Mutating a minibinder against a Bacillus transcriptional regulator

The target is a helix-turn-helix transcriptional regulator from Bacillus.

Target sequence: MNTSKVRFLRKLHGFNQDVMARKLGITKATYSKKENGSIKFSLEESKVLADFFETTIDELFFDKKQLEAKT

Starting binder sequence: SPPTFFRLSRLALRIGSGREKKIVSARVREMAQQIAPLLRAFLSSPPTDDEALEREQRRLQREARKLRRAFAREQAAQ

Every structure here is modeled, and every binding outcome is predicted rather than measured.

The first design carries Pro2Met and Phe5Ser, which together are predicted to reduce affinity. In the starting binder, Pro2 rests against target Phe15 and Phe5 against target His13. The variant has no reliable pose, so the loss of aromatic packing is only a possible cause. The starting binder remains the running best.

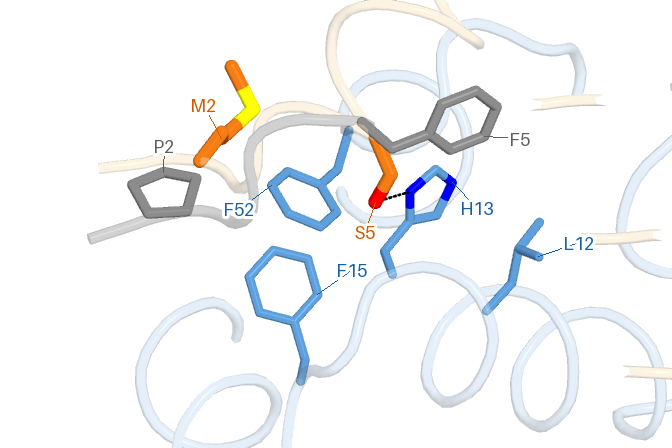
Phe5Ser and Pro2Met, with old side chains in gray, new ones in orange, and target Leu12, His13, Phe15 and Phe52 in blue. Only one of the repeated predictions is pictured each time, with dashes for its possible hydrogen bonds; the text counts only contacts that most of the models share.

For Arg10Ile, Arg14Trp, Arg19Glu and Pro46Ser, the predicted result is a loss relative to the running best. All three arginines form salt bridges with target Glu54, while Pro46 meets target Phe8. The new contacts are uncertain, but removing three positive charges and adding a negative one plausibly suits that glutamate poorly.

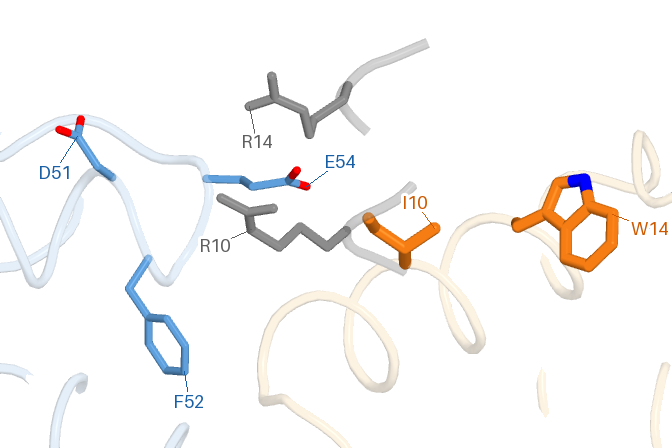
Arg10Ile and Arg14Trp with target Asp51, Phe52 and Glu54.

With Phe5Met, Arg10Lys, Leu13Ser and Pro46Glu, predicted binding appears diminished. The original residues touch target His13, Glu54 and Phe8, and the variant cannot be placed with confidence. Lysine keeps the charge at position 10, but that is not enough in this combination.

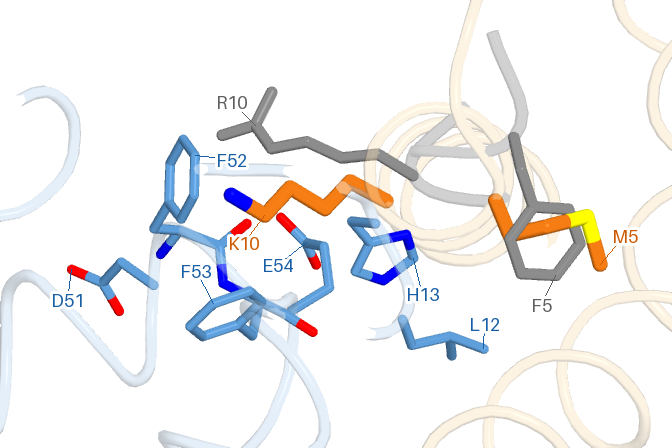
Arg10Lys and Phe5Met, laid onto the earlier pose, with target His13, Phe52 and Glu54.

Relative to the running best, Phe5Ser and Ser9Leu are expected to make a poorer binder. Both lie in the first helix, where Phe5 leans on target His13 and Ser9 only grazes it. No dependable pose emerges, though a leucine one turn away may be a poor substitute for the lost ring.

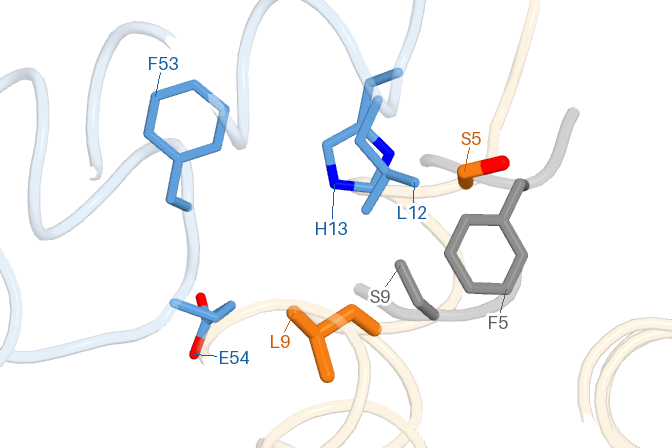
Phe5Ser and Ser9Leu, laid onto the earlier pose, with target Leu12, His13 and Phe53.

The computed effect of Ser9Thr, Pro37Ala, Leu53Ile and Glu56Ala is strongly favorable. Thr9 hydrogen-bonds to target His13. In the third helix, Ile53 packs against target Phe8 and Lys11, where leucine made only glancing contacts, and Ala56 meets Phe8, where glutamate had no steady partner. A small nonpolar group probably suits that ring better than a charge. Position 37 stays off the interface.

The pose also shifts. Binder Phe5, Phe42 and Leu43 gain target Leu12, Phe8 and Lys5, respectively, while Pro3 leaves target Phe15, and Leu13 and Arg14 stop packing against target Glu54. No single mutation can take the credit, and all four carry forward in the new running best.

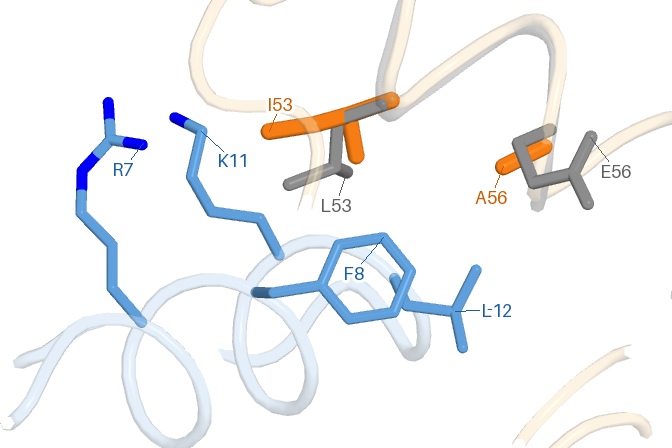
Leu53Ile and Glu56Ala, with the old binder laid onto the new pose, beside target Phe8, Lys11 and Leu12.

Phe6Leu, Pro46Ile, Thr48Gln and Asp50Gln make a design predicted to reduce affinity. Leu6 keeps target His13, Phe15 and Phe52 but no longer reaches Phe53. Ile46 retains proline's partners and adds target Ser4, while the glutamines give up a backbone hydrogen bond to target Arg7 and a salt bridge to Lys11. These losses may outweigh the added packing.

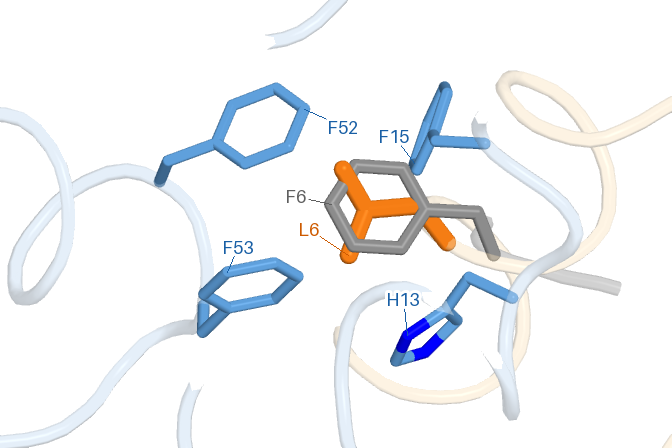
Phe6Leu with target His13, Phe15, Phe52 and Phe53.

For Phe42Tyr, Leu43Ala and Thr48Asp, the modeled result is a large loss. Tyr42 still meets target Phe8. Leu43, in the second helix, spans target Lys5, Phe8 and Leu9, whereas alanine reaches only Phe8, and Asp48 loses the bond to target Arg7. The hold on this target helix probably loosens.

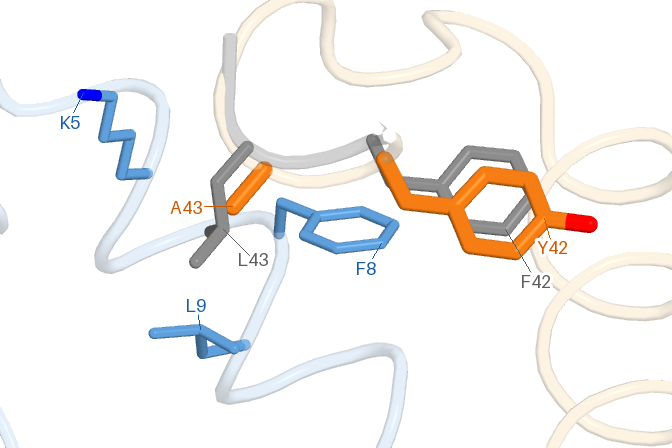
Leu43Ala and Phe42Tyr with target Lys5, Phe8 and Leu9.

In the presence of Phe6Val and Ile53Leu, predicted binding appears greatly diminished. There is no trustworthy pose to inspect. Valine is probably too short for the target's aromatic cluster around binder Phe6, and returning to leucine at 53 may undo the packing against target Phe8 and Lys11.

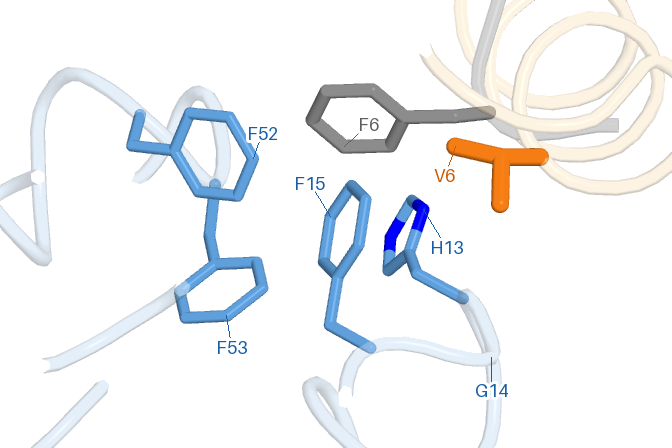
Phe6Val with target His13, Phe15, Phe52 and Phe53.

Phe5Val, Leu39Ala, Leu43Arg and Ile53Leu are expected to make a far poorer binder. The original residues all face the target helix running through Lys5 to His13, Leu39 only loosely. The new arrangement is unresolved, but an arginine at 43 would bring charge to a largely nonpolar patch beside target Lys5.

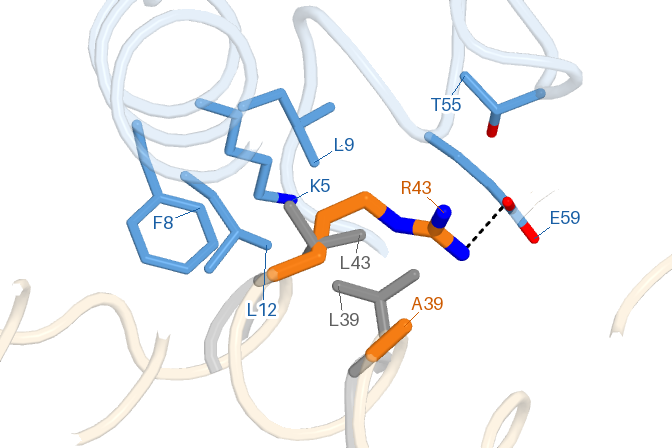
Leu43Arg and Leu39Ala with target Lys5, Phe8, Leu9 and Leu12.

The predicted effect of Pro2Arg, Phe6Met and Leu43Lys is strongly unfavorable. Pro2 touches target Gly14 in the running best, and the variant has no reliable pose. Methionine lacks a flat ring for the aromatic cluster, and lysine may fit poorly against target Phe8 and Leu9.

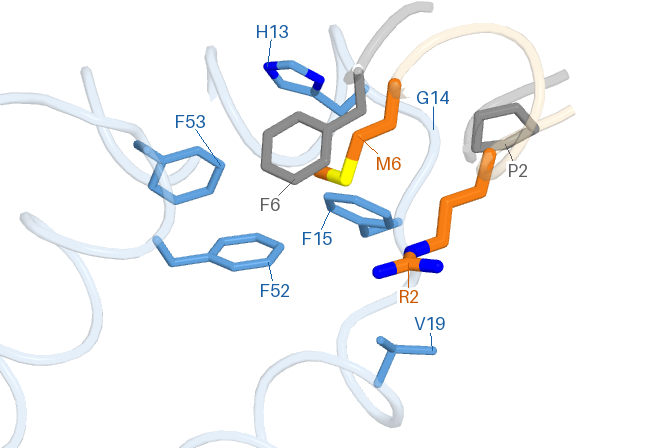
Phe6Met and Pro2Arg with target His13, Gly14, Phe15 and Phe52.

Phe5Val with Leu13Asn is computed to be an affinity-reducing change. Val5 only brushes target Leu12 and His13, which the ring covered. Asn13 gains a hydrogen bond to target Glu54, but binder Arg19 loses its salt bridge there, Thr9 its bond to target His13, and Phe6 its contact with target Phe53. The new bond seems too little to compensate.

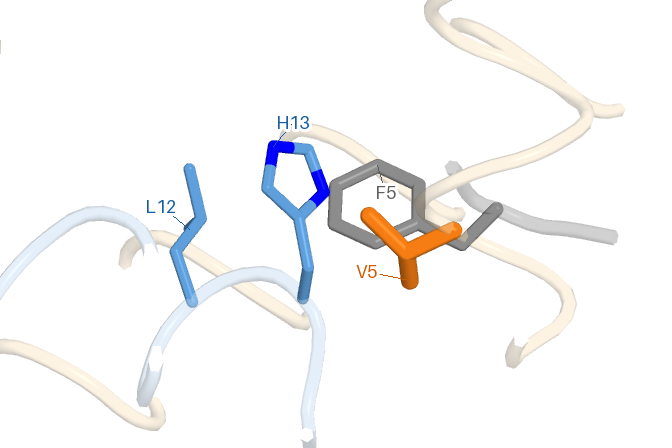
Phe5Val with target Leu12 and His13.

For Ser45Asn and Glu54Arg, the predicted result is a gain over the running best. Neither binder position contacts the target steadily, before or after. Elsewhere, Leu13 regains packing and Arg14 a salt bridge with the target's own Glu54. The contacts do not show how the mutations bring this about. Both carry forward.

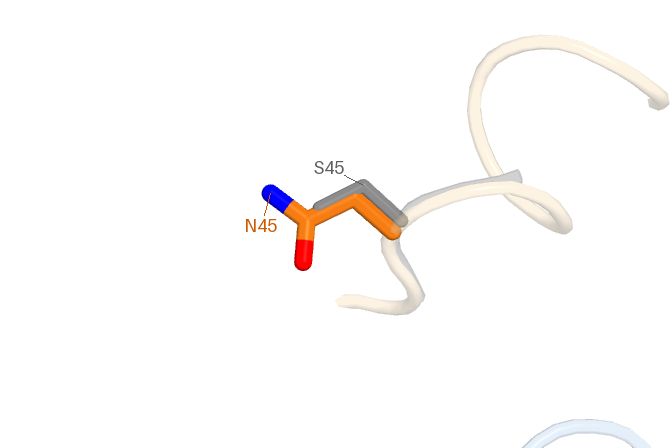
Ser45Asn, with no target residue close enough to draw.

With Arg7Glu, Ser17Ala and Phe71Arg, predicted binding appears enhanced. None of these helical positions has a steady target contact in either form. Binder Arg10 gains a hydrogen bond to the backbone of target Phe52, suggesting an indirect benefit. This design becomes the running best.

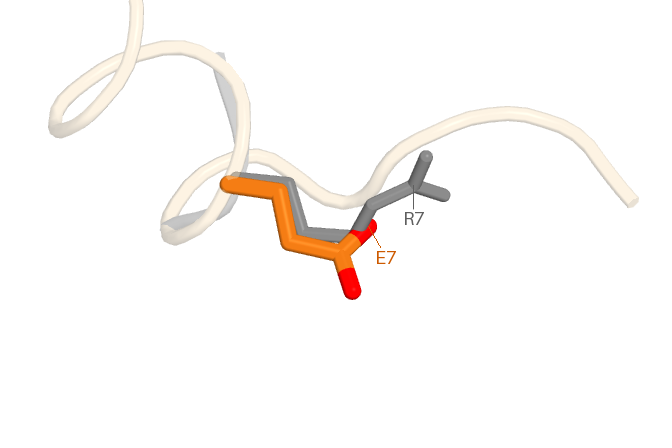
Arg7Glu, with no target residue close enough to draw.

Relative to the running best, Phe6Thr, Phe42Leu and Ala56Met are expected to make a poorer binder. Thr6 hydrogen-bonds to target His13 but loses Phe53, as leucine did. Leu42 keeps target Phe8, while Met56 leaves it and merely grazes Leu12. Binder Thr48 also loses its bond to target Arg7. Position 6 may need bulk, and position 56 may lack room for it.

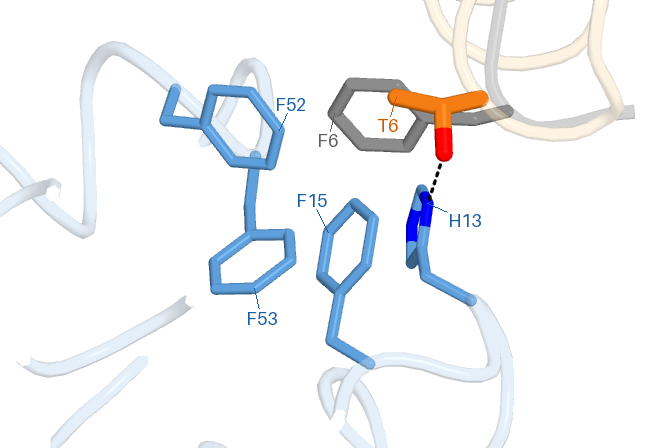
Phe6Thr with target His13, Phe15, Phe52 and Phe53.

The modeled effect of Lys21Glu, Leu43Ala, Thr48Asp and Ile53Gln is strongly unfavorable. Lys21 has no steady partner, but Leu43 and Ile53 both press on target Phe8, and Thr48 bonds to target Arg7. No clear pose results, plausibly because shortening one nonpolar side chain and making another polar weakens that patch.

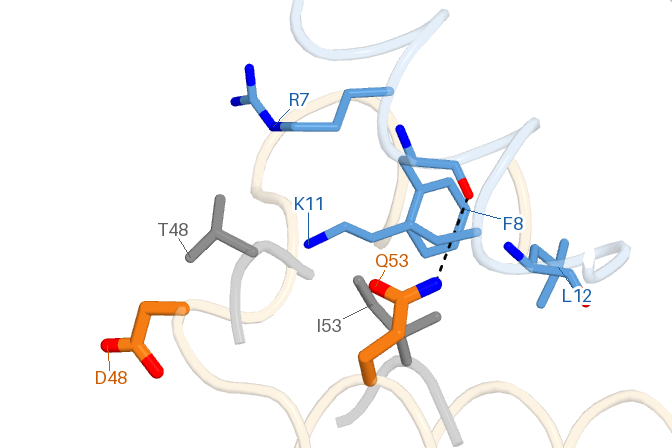
Ile53Gln and Thr48Asp with target Arg7, Phe8, Lys11 and Leu12.

Arg10Ile with Arg14Tyr is predicted to reduce affinity sharply. Ile10 still touches target Glu54 but cannot reproduce arginine's salt bridge or its hydrogen bond to the target Phe52 backbone. Tyr14 loses contact, and binder Leu13 and Arg19 also let go of target Glu54. Packing alone seems insufficient at this acidic site.

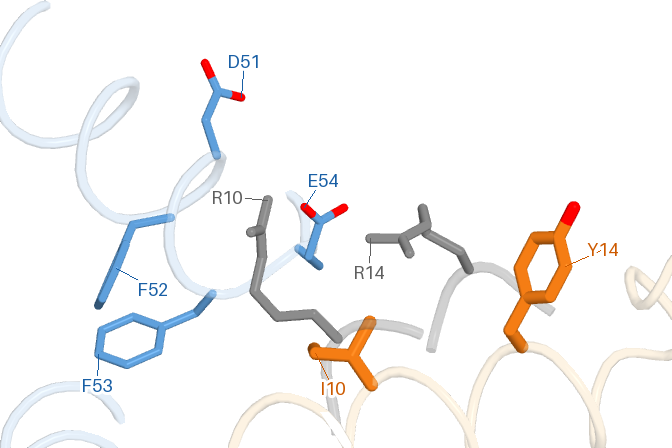
Arg10Ile and Arg14Tyr with target Asp51, Phe52, Phe53 and Glu54.

For Phe5Val and Leu43Phe, the computed result is a large loss. Val5 loses target Leu12 and His13, and Phe43 keeps target Lys5 and Leu9 but trades Phe8 for Glu59. The pose shifts, parting binder Pro46 from target Lys5 and breaking the bond from Thr48 to target Arg7. The ring may be too bulky for leucine's place.

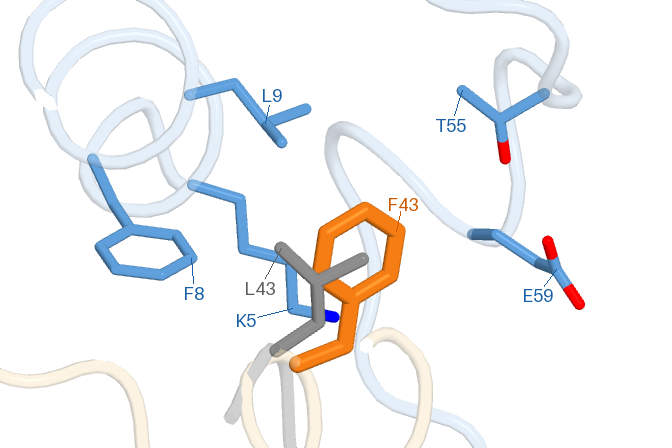
Leu43Phe with target Lys5, Phe8, Leu9 and Glu59.

In the presence of Arg19Lys, Leu43Ala and Pro47Asp, predicted binding appears greatly diminished. The variant cannot be placed reliably. Lysine could in principle keep the salt bridge to target Glu54, so the likelier causes are the shortened side chain at 43 and a charge where Pro47 lay against target Phe8.

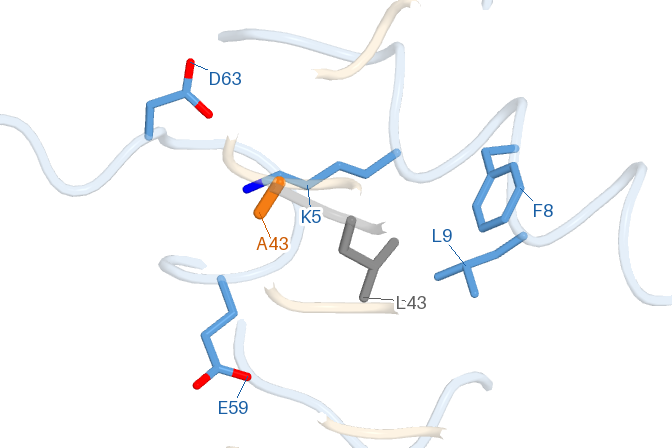
Leu43Ala, laid onto the earlier pose, with target Lys5, Phe8 and Leu9.

The best design overall combines Arg7Glu, Ser9Thr, Ser17Ala, Pro37Ala, Ser45Asn, Leu53Ile, Glu54Arg, Glu56Ala and Phe71Arg. Its interface is modeled with confidence, and it is predicted to bind far better than the start.

Final sequence: SPPTFFELTRLALRIGAGREKKIVSARVREMAQQIAALLRAFLSNPPTDDEAIRRAQRRLQREARKLRRARAREQAAQ

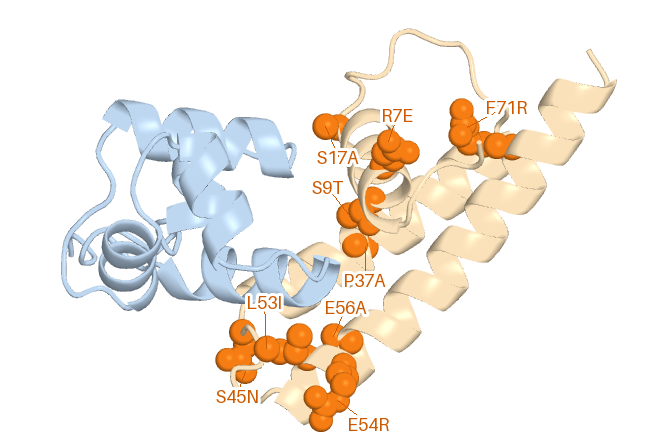
The final complex, with the target in pale blue, the binder in pale orange, and side chains that differ from the start as orange spheres.

The predictions favor a binder that covers three parts of this target, though mutations always come in groups, so each position's preference is an inference. Around target Phe8, they favor fitted nonpolar side chains: Phe42, Leu43, Pro46, Pro47, Ile53 and a small Ala56, edged by the backbone bond from Thr48 to target Arg7 and the salt bridge from Asp50 to target Lys11. Around target His13 and the nearby phenylalanines, they favor aromatic rings at binder positions 5 and 6, with Thr9 alongside. At target Glu54, they favor arginines at 10, 14 and 19, with Leu13 packing beside them.

Designs fare worse in the predictions when they replace either ring at 5 or 6, make position 43 smaller, bulkier or charged, alter the stretch from 46 to 50, or strip positive charge from around target Glu54. Positions with no target contact are also worth varying, since changes there can improve predicted binding.